# Designing a minibinder for an Actinomycetospora enzyme

The target is a catechol 2,3-dioxygenase-like lactoylglutathione lyase family enzyme from Actinomycetospora.

Target sequence: MTSTDSRPAFGGFHHVAVTASDVETSVAWYQRVFGMDRLPPRFPHHGPDAKGYATVLVEPETGMCLAVEHHPDNDGVPADELRCGVDHIAFAMVSRDAMDSWASWLDSLGIAHSGVVDATDPAPYSALVFRDPDNVQLELFHMDQG

Starting binder, 70 residues: KKYEFKFKLPNVSIEVTEDSPEEVAEEQSKKINEIAKSQSAPMKKILFLLAFQVKMAVKYGLDSGIEEIQ

In silico complex, binder last:
């Protein structure tokens, strides 16, 4: 049967975009923390009234793409997950040991974070939260494939 | 005048020189598409995105990473 009554296929997340009050500060921060490579071109915003651009960071091993968005009219108000929108961005950790290694890495960079929090109910997982320069909530997350 | 695009990623190097930014954008896209055939899925995604962004930046007069030489 060649019915079209089911959802068409899609490929998951292609990229995530964060708005930055100072794009160059945030690009440098994400490069320092995550070791991403900056792609040389800027990506234009769409639409006739668009005034900004994105700078795209990539991580070649995972294929992760993060866009750091510049909006000339940005008001500089930090992110606040109490407002409706994206609450946080979670990054996958390859193992529980990686959680400890990343906590030490963030400490070495002088970046404040929650420490690794382990939980077992309803199933084992670990999380660590911290903030980007505009207070966007970031999370390192590990769950056993058990 | 000549225009050049140079960029490196782990195990990938791209260098193109042509007579205009538009030609650089097209030639880098061709080279990237060829290189991508032998790359992992994560690297293919990044390479296709790069080729696309260079073309878009040239089209919209944004900073494309293409440099005028001489």
């Amino acid at each position: 049967m060649t019915s079209t009554d089911s959802r068409p296929a899609f490929g998951g997340f292609h990229h995530v975009a964060v708005t930055a009050s100072d794009v160059e500060t945030s690009v440098a921060w994400y490069q320092r923390v995550f070791g991403m490579d900056r792609l040389p071109p800027r990506f234009p915003h769409h639409g006739p009234d668009a005034k900004g651009y994105a700078t795209v960071l990539v991580e070649p091993e995972t294929g992760m793409c993060l866009a750091v968005e510049h909006h000339p009219d940005n008001d500089g108000v930090p992110a606040d997950e109490l407002r409706c929108g994206v609450d946080h961005i979670a990054f996958a950790m390859v193992s529980r040991d990686a959680m400890d290694s990343w906590a030490s890495w963030l400490d070495s960079l002088g970046i404040a974070h929650s420490g690794v929090v382990d939980a077992t109910d309803p199933a084992p997982y670990s999380a660590l939260v911290f903030r980007d320069p505009d207070n966007v909530q970031l999370e390192l997350f590990h769950m056993d494939q058990g | 005048k000549k225009y050049e695009f140079k960029f490196k990623l782990p195990n990938v190097s791209i260098e193109v020189t042509e007579d205009s930014p538009e030609e650089v954008a097209e030639e880098q896209s061709k080279k990237i598409n060829e290189i991508a055939k032998s790359q992992s899925a994560p690297m293919k995604k990044i390479l296709f995105l790069l080729a696309f962004q260079v073309k878009m930046a040239v089209k919209y007069g944004l900073d494309s990473g293409i440099e005028e030489i001489q």

All structures and binding outcomes here come from computer prediction, and none has been measured.

## The second helix and the binder's loops

Could I46L/Q53E give the binder a tighter hold on the target? No, the predicted hold is looser. In the binder's second helix, I46 rests against target V58, P60 and G63, while Q53 meets target P41, F43 and V56. The mutant cannot be placed reliably. Either reshaping the first side chain or charging the second might disturb these largely nonpolar patches. The starting design remains the parent, the best design so far and the base for the next mutant.

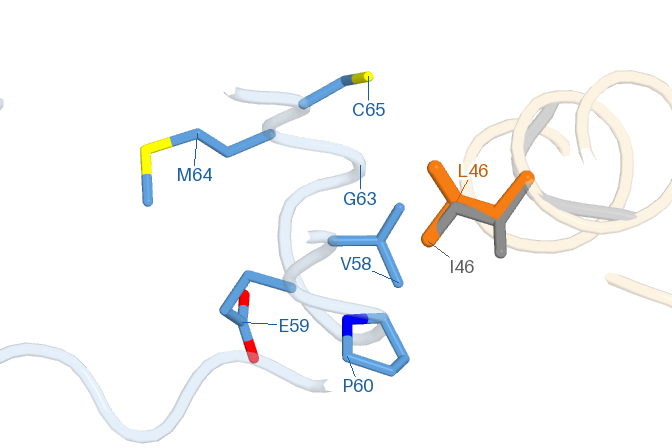
I46L beside target V58, P60 and G63, with the old side chain gray, the new one orange and target residues blue. Only one of the repeated predictions is pictured each time, with dashes for its possible hydrogen bonds; the text goes by what most predictions agree on, which may be fewer bonds.

What's the binding verdict on D63L/S64A? Unfavorable: weaker predicted binding, so the parent stays. Binder loop residue D63 lies against target R42, their backbones joined by a hydrogen bond, while S64 only brushes target P40 and P41. No dependable pose emerges for the mutant. Leucine could still form a backbone bond, but it offers the arginine no opposite charge, which may matter.

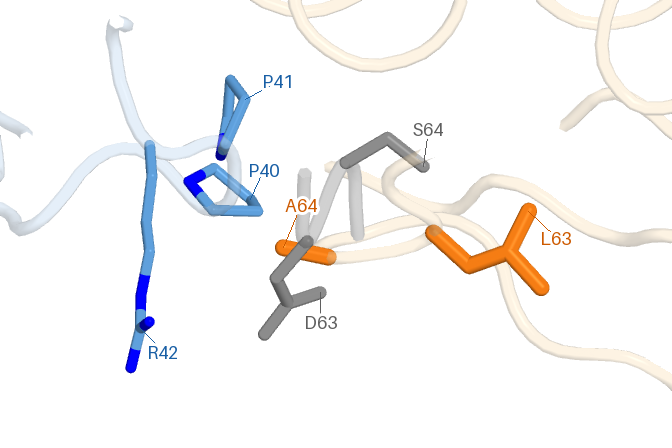
D63L/S64A laid onto the parent's pose, near target P40, P41 and R42.

Is P10K/V54L a stronger binder, a weaker binder, or no different? A stronger binder, as modelled. In a binder loop, K10 keeps proline's contact with target P60 and adds a salt bridge to target E61. On the second helix, L54 touches target P41 as valine did. Binder L9, P42 and Q53 also gain contacts. The charge pair is an appealing explanation, though the larger leucine may contribute. Both mutations pass into the new parent.

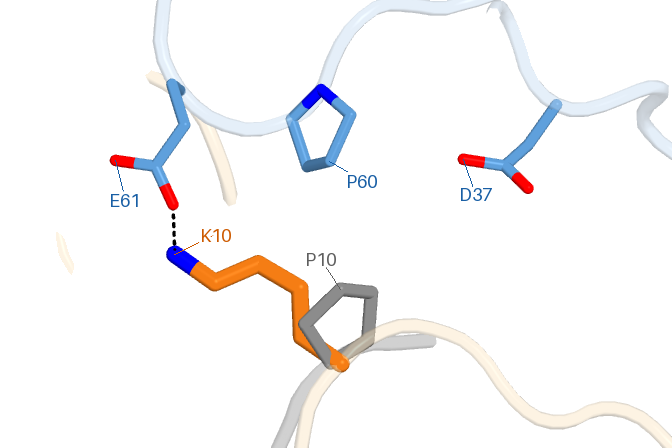
P10K with target D37, P60 and E61.

Should we keep K45E/D63E, cut it, or call it a tie? Cut it; predicted binding worsens sharply. Binder K45 leans on target H14 and hydrogen bonds to the backbone of target H14 and G63. Glutamate cannot donate such bonds, and at binder position 63 it lengthens the acid beside target R42. The mutant has no trustworthy placement, so the lysine's loss is only a suspect.

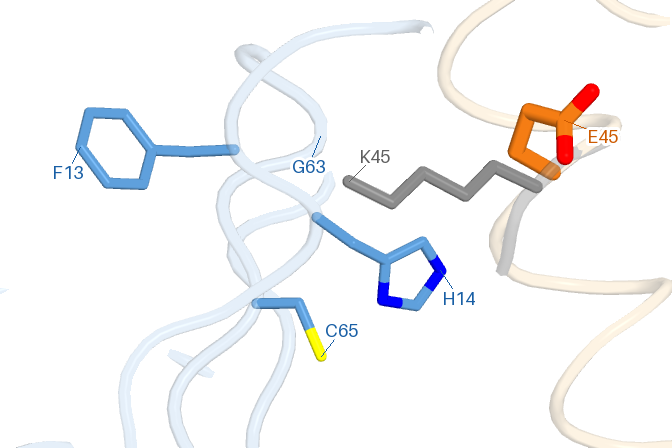
K45E among target F13, H14, G63 and C65.

Would F5N/K10I lose grip on the target? Yes, its computed grip loosens greatly, and it is dropped. In the parent, F5 on the first strand covers target P40, and K10 pairs with target E61. Where the mutant sits is uncertain, but both changes are plausibly costly: asparagine gives proline no aromatic face, and isoleucine cannot make a salt bridge.

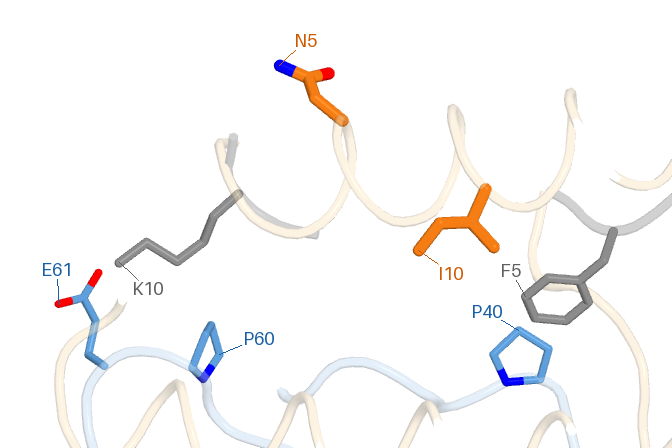
F5N/K10I overlaid on the parent's pose, with target P40, P60 and E61.

## The middle of the second helix

Could S29A/L49Y tighten the hold? Yes, a tighter hold is predicted. Binder L49 contacts target H14 and L39; tyrosine keeps H14, leaves L39 and reaches target V56 and C65. Position 29, in the binder's first helix, has no steady target contact before or after. This suggests that the ring fills the site better, although an indirect effect of alanine remains possible. The double mutant becomes the parent.

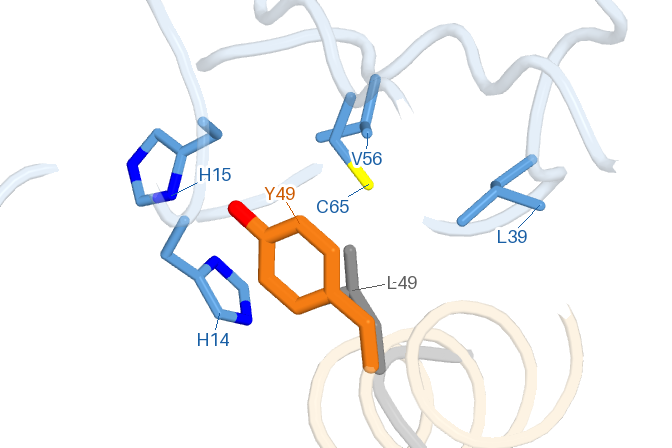
L49Y with target H14, H15, L39, V56 and C65.

What's the verdict on F5L/Y49V? Unfavorable: modelled binding weakens, and the parent stands. Binder L5 still meets target P40, as phenylalanine did. V49, however, touches only target L39, giving up the tyrosine's contacts with H14, V56 and C65. Valine seems too short to span this site, and it is also less comfortable in a helix.

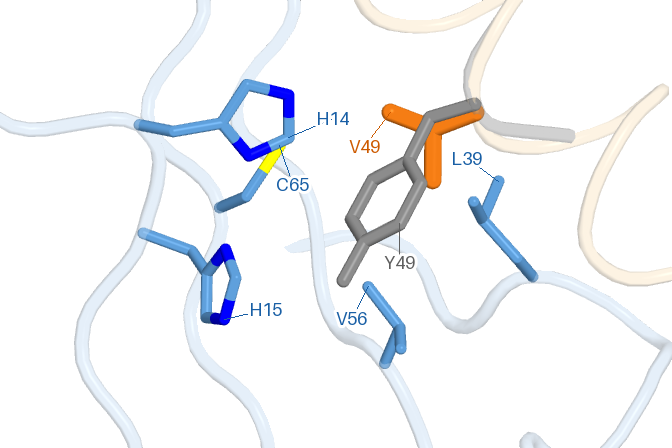
Y49V near target H14, L39, V56 and C65.

Where does L50Y/S64M belong: stronger, weaker or unchanged? Much weaker, by prediction, so it is set aside. Binder L50 sits against target L39 and P41; tyrosine keeps both and adds target P40. M64 remains as peripheral as serine. Meanwhile, binder F7 loses target L39, and D63 no longer nestles against target R42. The bulkier ring may win its extra contact by displacing its neighbors.

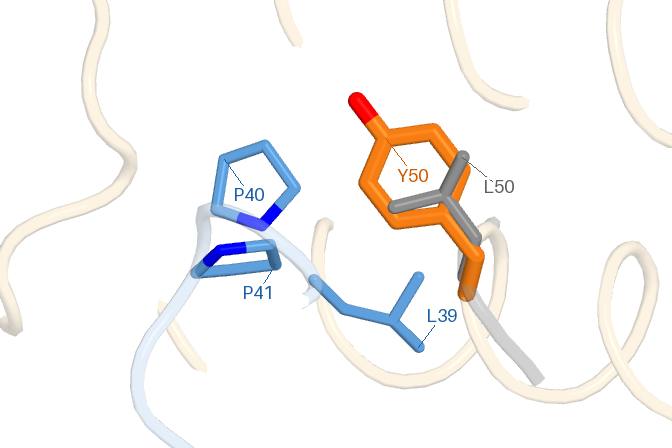
L50Y beside target L39, P40 and P41.

## Around the target's proline-bearing loops

What's the call on L9M/L62F: keep, cut or indifferent? Cut; computed binding worsens. On the binder's first strand, M9 retains target D37 and P60 and adds V58. In the binder loop, F62 keeps target P44 but trades R42 for target K51, G52 and Y53. Leaving R42 may outweigh the gains, though the contacts do not settle it.

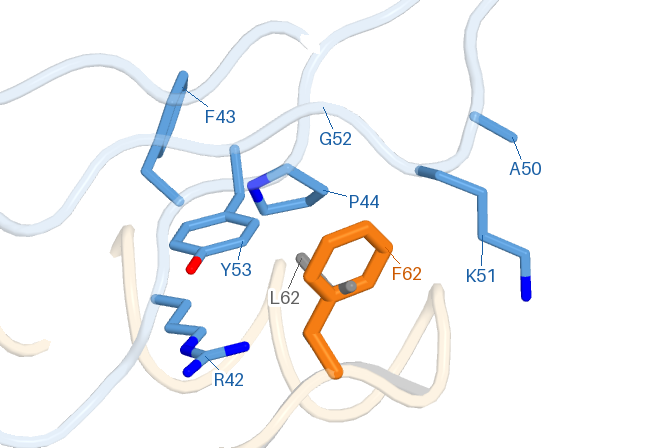
L62F with target R42, P44, K51, G52 and Y53.

If Q53A/I69V were made, would it lose grip? No, its expected grip is about the same. Binder A53 keeps glutamine's contacts with target P41 and F43 but loses V56, while binder Y49 now reaches target F43. Position 69, on the third strand, has no steady partner either way. The long glutamine looks dispensable, but without a gain the parent is retained.

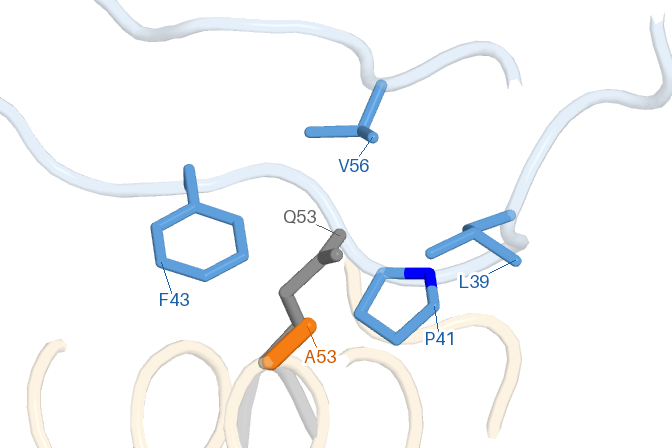
Q53A near target L39, P41, F43 and V56.

Could P42A/Y60H give a tighter hold? No, the predicted hold stays similar, and neither mutation is adopted. Binder P42 touches target T62, whereas alanine only skims that loop. H60 meets target P44 as tyrosine did, and binder M43 gains contact with target P60. Both mutated positions appear to allow some variation.

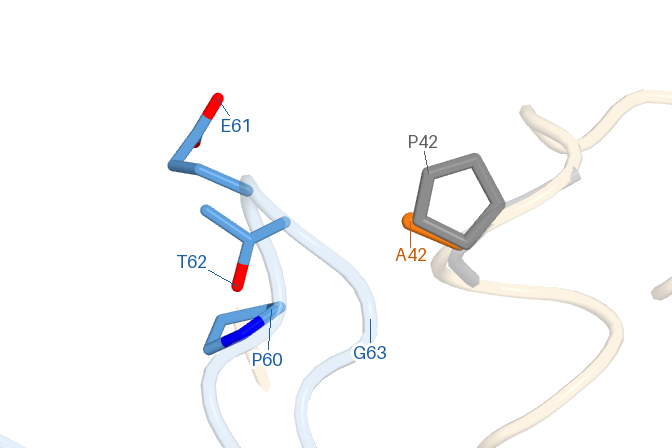
P42A beside target P60, E61, T62 and G63.

How does the verdict fall on Q53W/L54M? Unfavorable: far weaker modelled binding, so the parent stays. Binder W53 keeps target F43 but exchanges P41 and V56 for P44 and H46, while M54 largely withdraws from target P41. Binder L50, F52 and L62 lose target L39, F43 and R42, respectively. Such scattered losses suggest that tryptophan wedges the helix out of position.

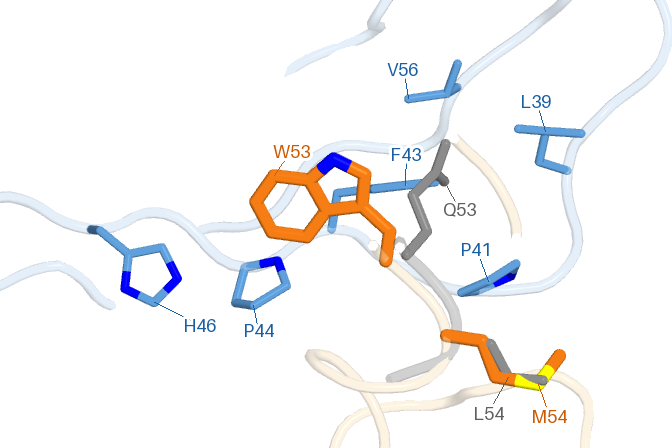
Q53W/L54M with target P41, F43, P44, H46 and V56.

Does M43Q/L50A count as stronger, weaker or unchanged? Far weaker in the prediction, and it is discarded. Binder position 43 only grazes target P60 with either residue. A50 keeps target L39 but loses P41. Although binder I46 gains target G63, F7 loses target L39 and P40, and L62 loses target R42. Together with the tyrosine result, this hints that position 50 needs a leucine-sized side chain to keep its neighbors seated.

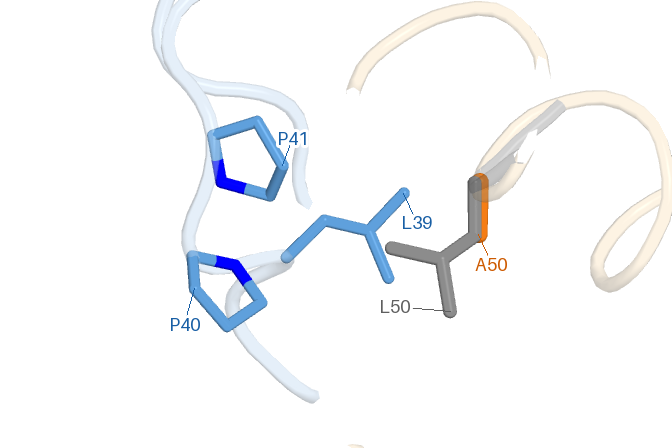
L50A next to target L39, P40 and P41.

## Along the helix face and the first strand

Is Y49N/Y60G one to keep, cut or shrug at? Cut; predicted binding falls steeply. In the parent, Y49 spans target H14, V56 and C65, and Y60 covers target P44. The mutant finds no convincing pose. Removing both rings probably strips away useful surface, and glycine may also loosen the end of the helix.

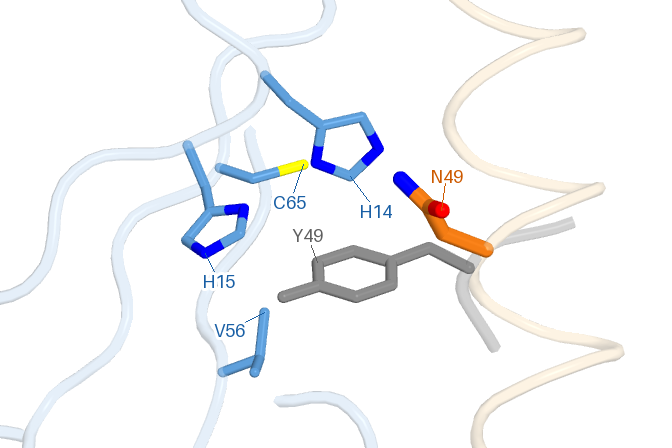
Y49N laid onto the parent's pose, with target H14, H15, V56 and C65.

Would I46V/D63R lose grip? Yes, the modelled grip is much looser, leaving the parent in place. Binder I46 fits against target V58 and P60, and valine offers that patch one carbon less. At binder position 63, arginine puts a positive charge where aspartate adjoins target R42. Poorer filling and repulsion are both reasonable guesses, with no reliable structure to check them against.

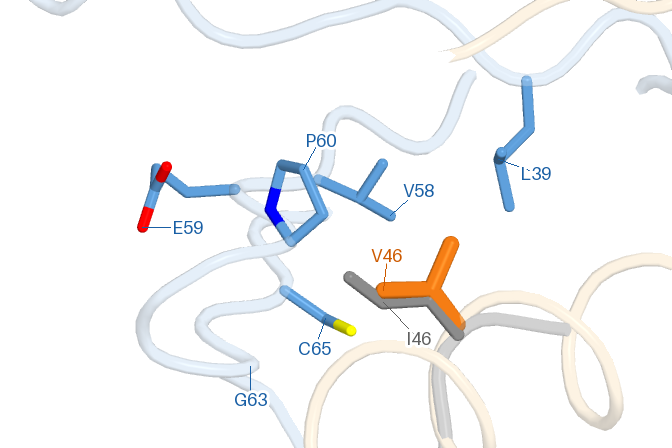
I46V among target L39, V58, P60 and G63.

Might L9F/F52L hold the target more tightly? No, the computed hold is looser, so it goes no further. Binder F9 adds target V58 to leucine's D37 and P60, and L52 still touches target F43. Binder Q53 gains target L39, and D63 forms a salt bridge with target R42, but K10 loses its bridge to target E61. The ring at position 9 may disturb the adjacent lysine, though these mixed changes give no clear explanation.

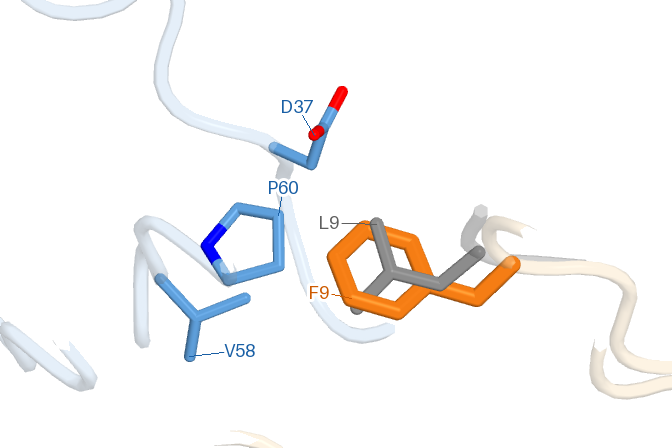
L9F with target D37, V58 and P60.

What's the binding verdict on Y49L/L54V? Unfavorable: predicted binding is much weaker, and the parent stands. Both mutations restore starting residues. Binder L49 keeps target H14 and returns to L39, abandoning V56 and C65. V54 still meets target P41, while binder L62 loses target R42. This again points to tyrosine's reach, without separating it from any effect at position 54.

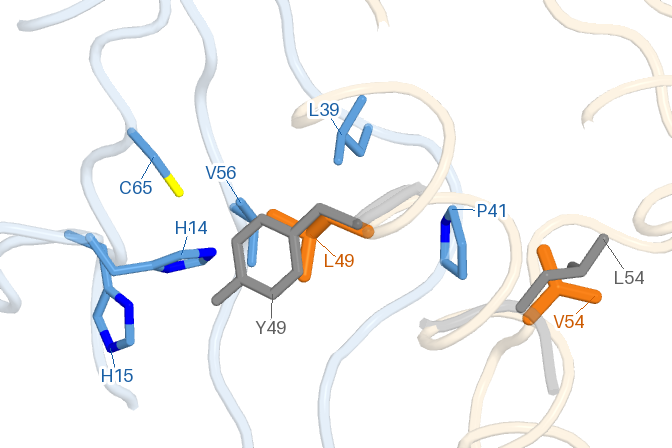
Y49L/L54V with target H14, L39, P41, V56 and C65.

Which bin takes K45N/D63E: stronger, weaker or no change? Weaker, by a wide predicted margin, so it is dropped. Its position on the target is unresolved. Asparagine can donate hydrogen bonds, but may be too short to replace binder K45 at the backbone of target H14 and G63. Both mutants at position 45 also carry D63E, however, so the longer acid beside target R42 could be responsible too.

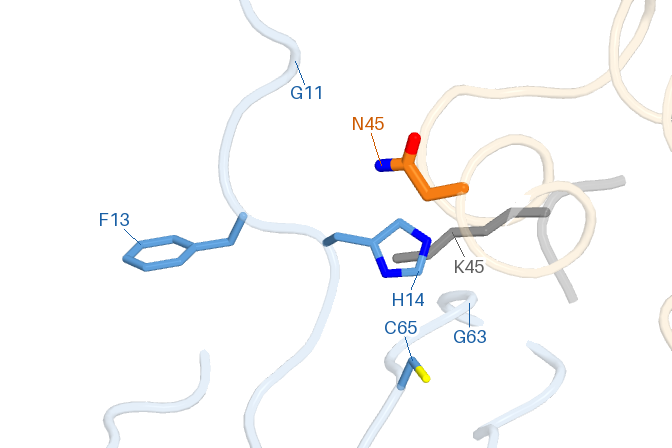
K45N near target F13, H14, G63 and C65.

What's the call on F52N/Q53G: keep, cut or indifferent? Keep; predicted binding improves. Binder N52 gives up phenylalanine's contact with target F43. G53 only brushes target P41, R42 and F43, where glutamine lay against P41, F43 and V56, and binder L54 loses target P41. In return, binder Y49 reaches target F43 and hydrogen bonds to H15, while D63 gains a salt bridge with target R42. Trimming these side chains may let their neighbors settle into better interactions. Both mutations are carried forward.

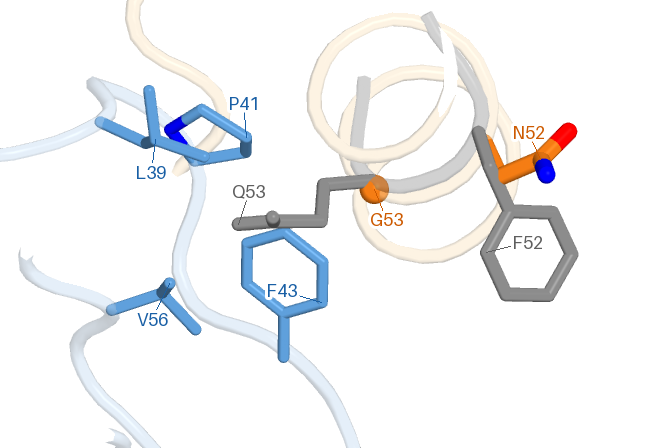
F52N/Q53G beside target L39, P41, F43 and V56.

## The interface as a whole

The best design combines P10K/S29A/L49Y/F52N/Q53G/V54L. It is predicted to bind far better than the start, and its interface is modelled with confidence.

Its sequence: KKYEFKFKLKNVSIEVTEDSPEEVAEEQAKKINEIAKSQSAPMKKILFYLANGLKMAVKYGLDSGIEEIQ

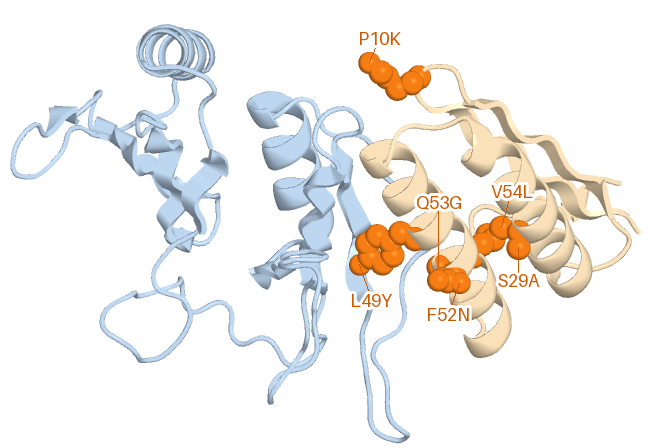
The final complex, with the target pale blue, the binder pale orange and side chains that differ from the start as orange spheres.

The predictions favor a binder built around its second helix, though mutations come in pairs here, so each positional preference is an inference. Position 49 suits tyrosine, whose ring spans target H14, F43, V56 and C65 and whose hydroxyl can bond to H15. Nearby, the favored residues are a long hydrogen bond donor, K45, for the backbone of target H14 and G63, and two medium-sized hydrophobic residues: I46 for target V58 and P60, and L50 for target L39 and P41.

Around that core, binder F5 and F7 cover target P40, L9 meets target D37 and P60, and M56, Y60 and L62 gather around target P44. Complementary loop charges complete the interface, with binder K10 facing target E61 and binder D63 facing target R42.

The predictions argue against removing those charges, shortening residues 45, 46 or 49, resizing L50, or adding bulk at binder positions 9, 53 and 62. At 52 and 53 they favor the smaller pairing of asparagine and glycine, even though it touches less of the target.